Scientist: The target is an interleukin family protein from birds (Neognathae): ARDPIRTLSILSYPHSLHKVKSSDRCCVTHHLFNFYIDKVFKHCKTEDSYVNRKISSIANSFLSVKRKLEQCHEQNKCMCGQESTEKFKQILVNYEGLNVTSAAIKSLGELDILLDWMEKSG

The starting binder is a nanobody: QVQLQESGGGLVQPGGSLRLSCAASGFTFSSYAMSWVRQAPGEGREWVSSITKRLGLPWYADSVKGRFTIARDNVKNTLYLLMDSLKSDDTAVYYCAKHEYFFDDYAFDYWGQGTQVTVSS

Backbone model:
Amino acid sequence: ARDPIRTLSILSYPHSLHKVKSSDRCCVTHHLFNFYIDKVFKHCKTEDSYVNRKISSIANSFLSVKRKLEQCHEQNKCMCGQESTEKFKQILVNYEGLNVTSAAIKSLGELDILLDWMEKSG
Amino acid sequence: QVQLQESGGGLVQPGGSLRLSCAASGFTFSSYAMSWVRQAPGEGREWVSSITKRLGLPWYADSVKGRFTIARDNVKNTLYLLMDSLKSDDTAVYYCAKHEYFFDDYAFDYWGQGTQVTVSS
């Protein structure tokens, strides 16, 4: 039987982050970091202490980046266009379609997708 | 050319331990998620464990949680599977596989030749 983690991608279904317009990069980055901080890291406690310590380290790094992004928003007034707003709605639909613990763990596994996207955009 | 070479298999008693290795060459190892997959005689392939490329976050099938540990060494380009508390149900050929993202249903770009693990009763 298939592992229950093998569902459609939260971040990429139905469309890749690479379809996000460059003009929306600041806004999309800010919203995705908020998504992870507010919805994902809070629900990722596991029985493996090594994994938990790593999650905490990642969460702290995300908080640091969020502070810098908030400075960017203040000066640049980062606003999402309609397509990016619909992308976030779809991400939330994908997330909420799973049990909250499963969704959080899957989203944590998909961090590589976000990080790859930020590296190519940056 | 991509090469994945598994080793470390063998015959072991129930409750025993083994450490599998997968030596990788022909690609930038740190740019890919890596997995262990196994196939028992007469059965399809079964996903065992995966580890993400950037953060090294491990995932395990329910059948092996608490007993197996996946690790990677991006300096040595090597993937590991530490297997403890082995059971007869763990008898299989174990394959190392590479893929771009762990949760991609088309994930496995390439498979090694496998290493046999036999847990005798």

How does it sit on the target?

Colleague: The structures and outcomes here all come from computation, and none from measured binding. Numbering runs sequentially along each chain, without an antibody scheme.

The nanobody meets a mostly helical surface. In CDR2, Lys53 and Arg54 face an acidic patch formed by target Asp112, Asp116 and Glu119. Binder Leu55, Leu57, Pro58 and Trp59 cover hydrophobic target residues Val51, Ile58, Ile105, Leu108, Leu111 and Leu115. In CDR3, Tyr101 hydrogen-bonds to target Asp116, and Phe103 rests against target Ile5, Lys106 and Gly109. Framework Trp47 touches target Asp3.

Scientist: With binder Leu55 to Phe, is binding predicted to be more or less avid?

Colleague: More avid, so this becomes the parent sequence. Like leucine, phenylalanine lies against target Ile58, Leu111 and Leu115, with a backbone hydrogen bond to target Lys54. The larger ring probably fills this hydrophobic patch more fully. Elsewhere, binder Arg54 gains a salt bridge to target Asp112, while binder Phe103 leaves target Ile5.

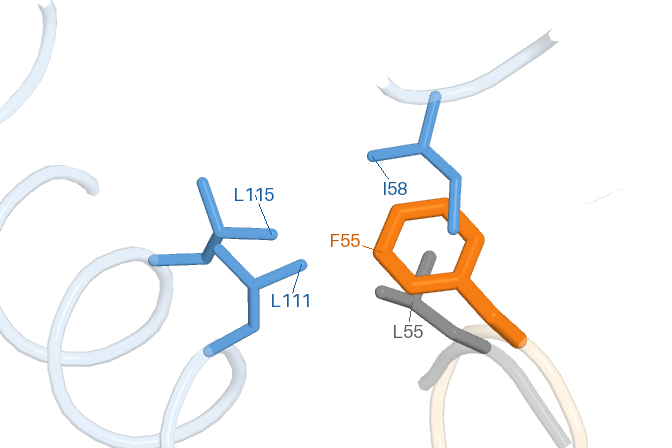
Leu55 to Phe, with the old side chain in gray, the new one in orange, and target Ile58, Leu111 and Leu115 in blue. In every panel, a dashed line is a polar contact in that particular model; only those that persist from model to model count as bonds in the text.

Scientist: Should I expect Ala107 to Lys, in CDR3, to boost binding?

Colleague: Yes, a boost is predicted, and the mutation is kept. Neither residue makes a lasting contact with the target, so the contacts don't explain the gain.

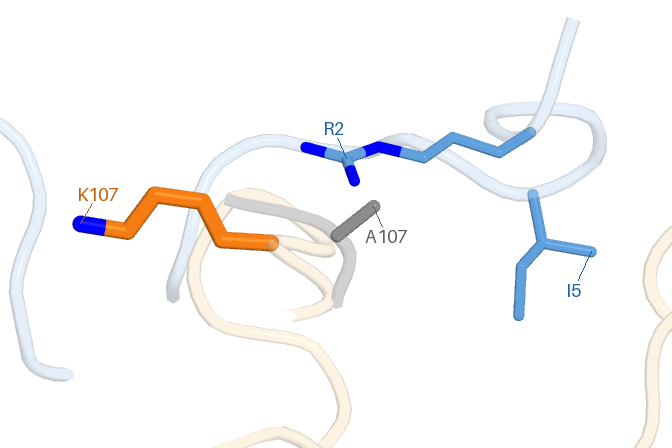
Ala107 to Lys, shown with target Arg2 and Ile5.

Scientist: Would Phe102 to Val help or hurt the interaction?

Colleague: It is predicted to help, and it joins the parent sequence. This CDR3 position trades contact with target Ile5 for contact with target Gly109. A smaller side chain may sit more easily against the helix there.

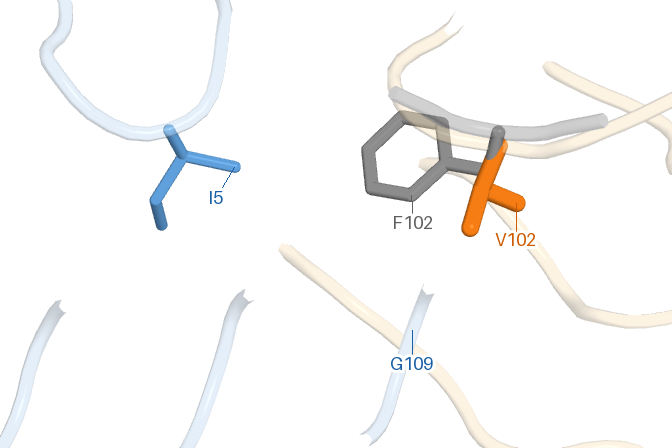
Phe102 to Val, with target Ile5 and Gly109.

Scientist: Does Arg54 to Val improve complementarity?

Colleague: No, predicted binding worsens, so arginine stays. It forms salt bridges with target Asp112, Asp116 and Glu119 and leans on target Leu115, whereas valine only grazes Asp112. A short, nonpolar side chain seems a poor partner for these carboxylates.

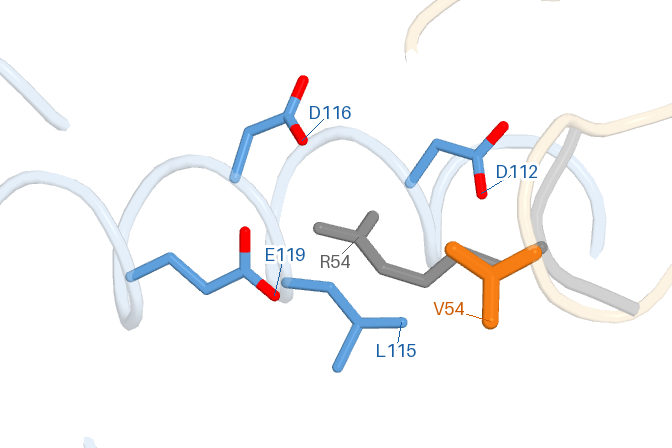
Arg54 to Val, with target Asp112, Leu115, Asp116 and Glu119.

Scientist: How would you tag its neighbor's mutation, Lys53 to Asn: better, worse or tie?

Colleague: Far worse in the prediction, and it is dropped. Lysine lies against target Asp112 and forms a salt bridge with target Asp116. With asparagine, the nanobody cannot be placed reliably, which suggests that lysine's charge or reach matters.

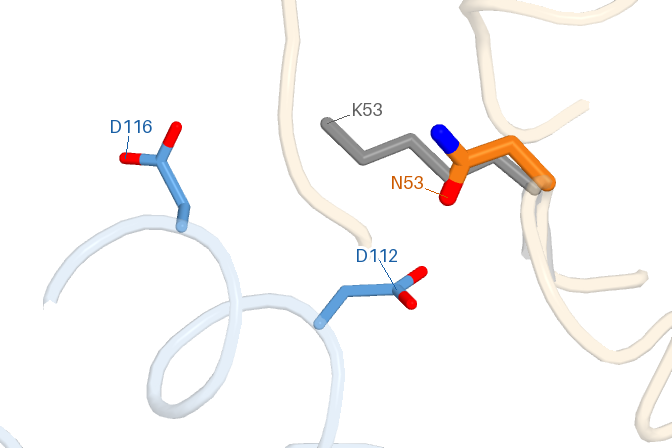
Lys53 to Asn, with target Asp112 and Asp116.

Scientist: Take Arg54 to His, Trp59 to Phe, Asp104 to Gly and Tyr106 to Gly together. Does this candidate bind more or less avidly than the parent sequence?

Colleague: More avidly, as modelled, and all four carry forward. In CDR2, His54 replaces arginine's salt bridges with hydrogen bonds to target Asp112 and Asp116, so a polar partner may suffice here. Phe59 keeps tryptophan's contacts with target Ile105, Leu108 and Gly109.

In CDR3, Gly104 brushes target Ser9, where aspartate had no stable contact, and Gly106 gives up tyrosine's hydrogen bond and packing with target Arg6. Binder Phe103 gains a backbone hydrogen bond to target Lys106. No single mutation can take the credit.

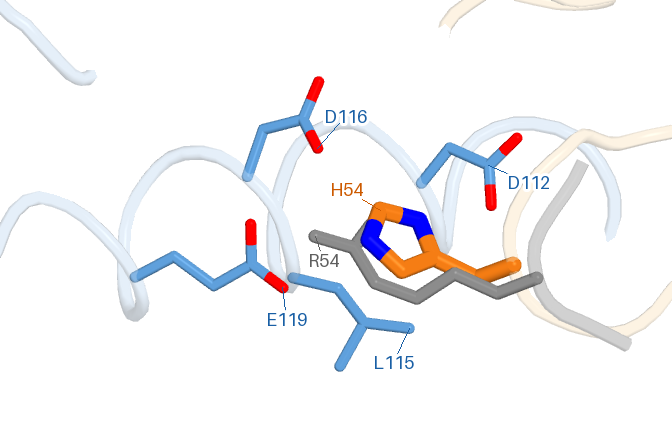
Arg54 to His, with target Asp112, Leu115, Asp116 and Glu119.

Scientist: Should I expect a boost from Phe55 to Gln?

Colleague: No, expect a steep decline, so phenylalanine remains. Its ring covers target Ile58, Leu111 and Leu115, while the glutamine candidate has no dependable bound arrangement. A polar amide is probably ill suited to that greasy surface.

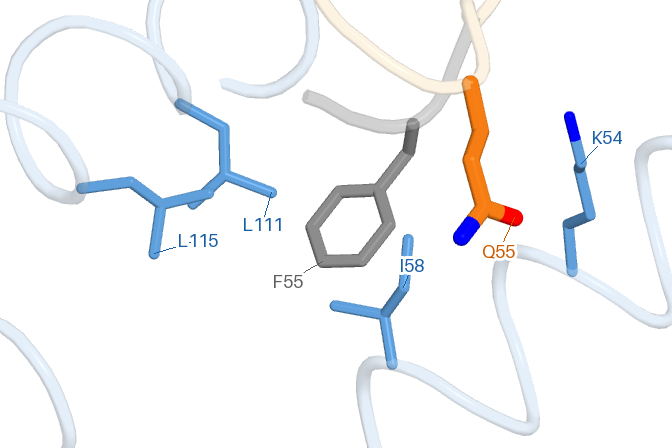
Phe55 to Gln, laid onto the parent's pose, with target Lys54, Ile58, Leu111 and Leu115.

Scientist: Would Gly104 to Ser help or hurt?

Colleague: Neither, really. Predicted binding is about the same, and glycine stays. This CDR3 residue swaps a faint touch on target Ser9 for one on target Thr7, and binder Phe103 picks up target Ile105. The side chain at 104 appears peripheral.

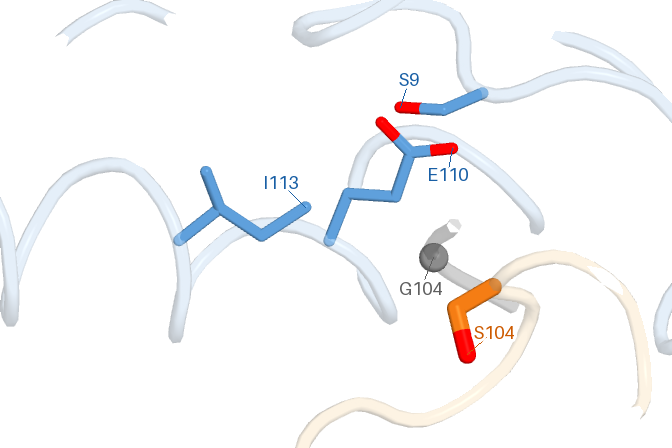
Gly104 to Ser, with target Ser9, Glu110 and Ile113.

Scientist: Does combining Thr52 to Asn, Phe55 to Leu, Phe59 to Trp and Gly106 to Arg improve the fit?

Colleague: No, computed binding worsens sharply, and none is kept. In CDR2, Asn52 rests on target Asp112, which threonine only skimmed. In CDR3, Arg106 forms a salt bridge with target Asp3, where glycine had no steady partner. However, binder Leu55 loses target Leu115, binder Trp59 loses target Ile105, and binder Phe103 loses its backbone bond to target Lys106. Thinner hydrophobic packing may outweigh the new contacts, though the blame can't be assigned to one mutation.

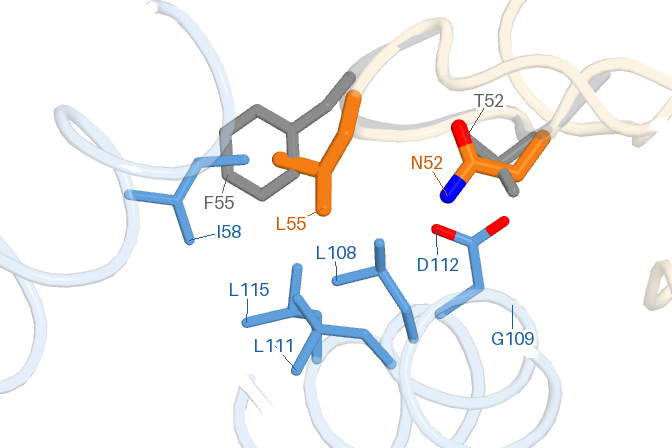
Phe55 to Leu and Thr52 to Asn, with target Ile58, Leu108, Gly109, Leu111, Asp112 and Leu115.

Scientist: Is Gly56 to Glu better, worse or a tie?

Colleague: A predicted tie, leaving the parent sequence unchanged. Either residue at this CDR2 position only just reaches target Lys54, and glutamate forms no salt bridge despite the opposite charges.

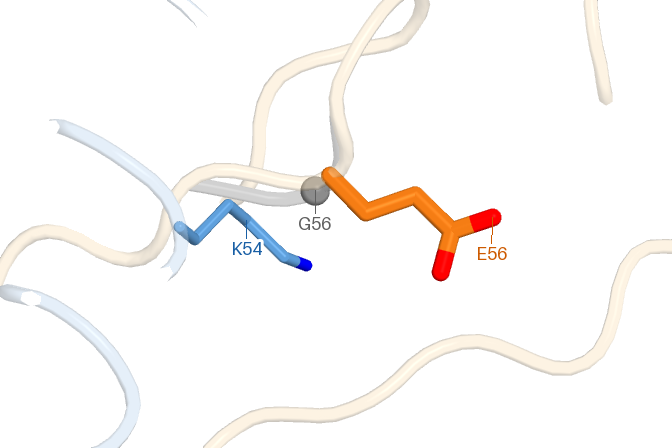
Gly56 to Glu, with target Lys54.

Scientist: Does the Phe108 to Tyr candidate bind less or more avidly?

Colleague: More avidly, by prediction, and it becomes the parent sequence. Phenylalanine at this CDR3 position has no persistent target contact. Tyrosine hydrogen-bonds to target Asp3, plausibly through its added hydroxyl, and nestles against target Asp3 and Ile5.

Binder His99 now also touches target Ile5, while binder Val102 meets target Pro4 and bonds backbone to backbone with Ile5. This hold on the target's N-terminal loop seems to outweigh the losses: binder Phe59 leaves target Leu108, and binder Phe103 loses its backbone bond to target Lys106.

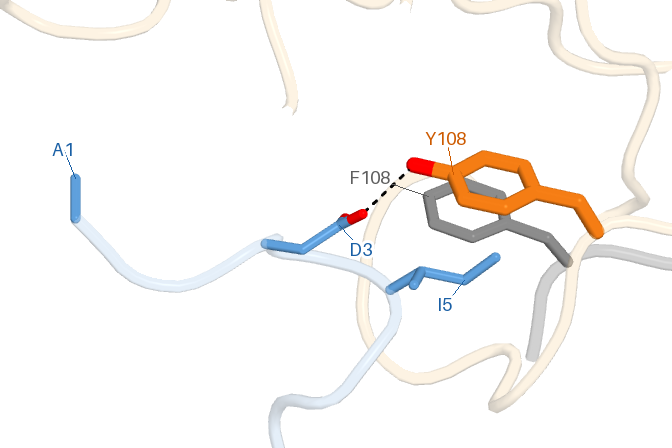
Phe108 to Tyr, with target Ala1, Asp3 and Ile5.

Scientist: Is Phe55 to Ala likely to boost binding?

Colleague: No, a large drop is expected, and the mutation is discarded. No trustworthy binding geometry emerges. A methyl group presumably cannot cover target Ile58, Leu111 and Leu115 as the ring does. Together with leucine and glutamine, this suggests the position needs both bulk and hydrophobicity.

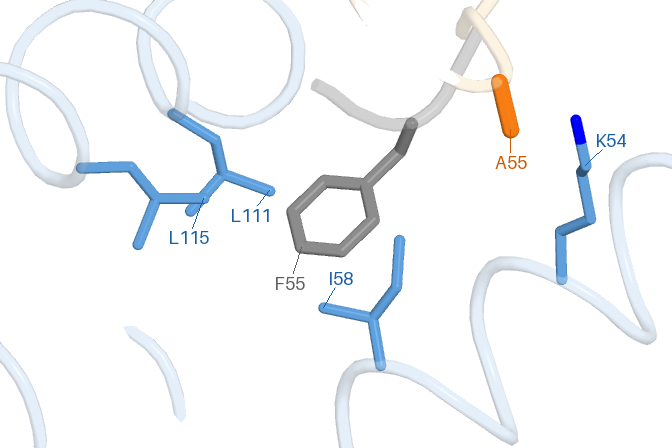
Phe55 to Ala, laid onto the parent's pose, with target Lys54, Ile58, Leu111 and Leu115.

Scientist: Would His54 to Trp, Pro58 to Trp, Tyr101 to Arg and Phe103 to Gln together help or hurt?

Colleague: They are predicted to hurt badly, so the parent sequence stands. In its CDR2, His54 hydrogen-bonds to the acidic patch and Pro58 touches target Val51. In its CDR3, Tyr101 lies along target Asp112, Ile113 and Asp116, and Phe103 against target Pro4, Lys106, Gly109 and Glu110. The candidate's placement is too uncertain to give new contacts. Crowding in CDR2 or the loss of rings in CDR3 could be responsible, but the effects can't be separated.

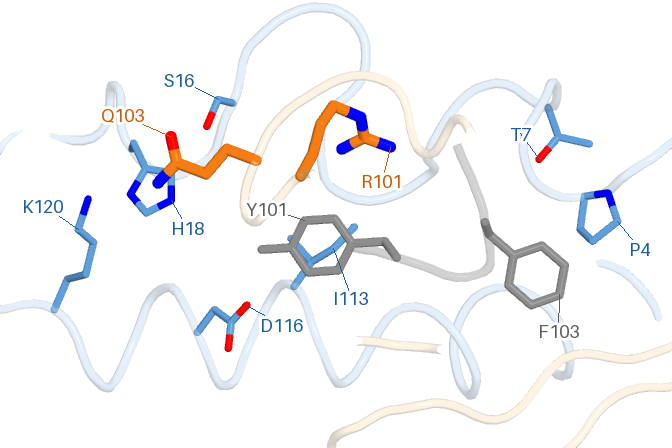
Phe103 to Gln and Tyr101 to Arg, laid onto the parent's pose, with target residues including Pro4, Thr7, Ile113 and Asp116.

Scientist: Does Lys53 to Ser improve complementarity?

Colleague: No, modelled binding is much weaker, and lysine is retained. Serine hydrogen-bonds to target Asp112, but the salt bridge to target Asp116 is gone. The nanobody shifts, and its Tyr101 loses target Asp112 and Ile113 while its Val102 moves onto Asp112 and Asp116. Since asparagine also fares poorly, a long, positive side chain looks important here.

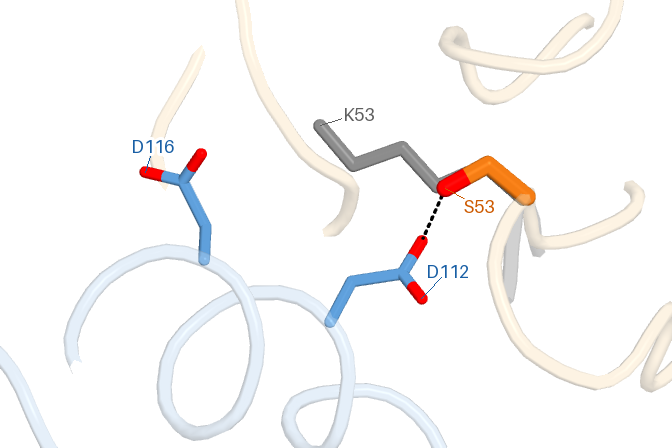
Lys53 to Ser, with target Asp112 and Asp116.

Scientist: Which tag fits Lys107 to Ile: better, worse or tie?

Colleague: Worse, as computed, so lysine stays. It makes only glancing contact with target Ile5, and isoleucine makes no steady contact. Binder Phe59 regains target Leu108, but binder His99 and Val102 lose their hold on the target's Pro4 and Ile5 stretch. Lysine may outdo both alanine and isoleucine indirectly, by influencing the shape of CDR3.

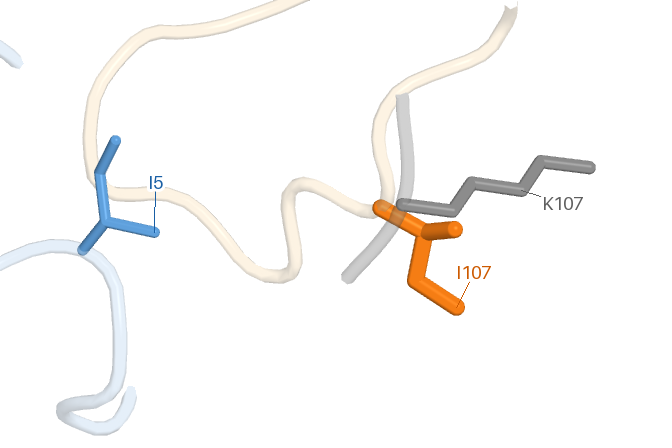
Lys107 to Ile, with target Ile5.

Scientist: Which design comes out best overall?

Colleague: The one carrying Arg54 to His, Leu55 to Phe, Trp59 to Phe, Phe102 to Val, Asp104 to Gly, Tyr106 to Gly, Ala107 to Lys and Phe108 to Tyr. It has a confidently modelled interface and is predicted to bind far better than the start: QVQLQESGGGLVQPGGSLRLSCAASGFTFSSYAMSWVRQAPGEGREWVSSITKHFGLPFYADSVKGRFTIARDNVKNTLYLLMDSLKSDDTAVYYCAKHEYVFGDGKYDYWGQGTQVTVSS

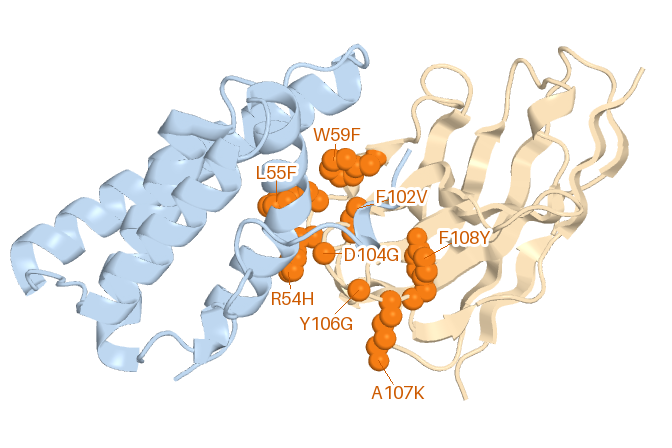
The final complex, with the target in pale blue, the binder in pale orange and the side chains that differ from the start as orange spheres.

Scientist: So what does this target want from a binder?

Colleague: The predictions favor a large hydrophobic residue at binder position 55, with phenylalanine the best tried, supported by nonpolar Leu57, Pro58 and Phe59. Facing the target's acidic patch, they favor lysine at 53 and a hydrogen-bond donor such as histidine at 54. The binder's Tyr101 and Phe103 rings lie along the same helix.

At the target's N-terminal loop, they favor tyrosine at binder position 108, with compact Val102 and Lys107 nearby. Binder residues 102 and 104 to 106 then bond backbone to backbone with target Pro4 or Ile5.

They disfavor small or polar residues at 55, short neutral ones at 53, valine at 54 and isoleucine at 107. A new salt bridge offers no assurance of better predicted binding when hydrophobic packing is lost alongside it.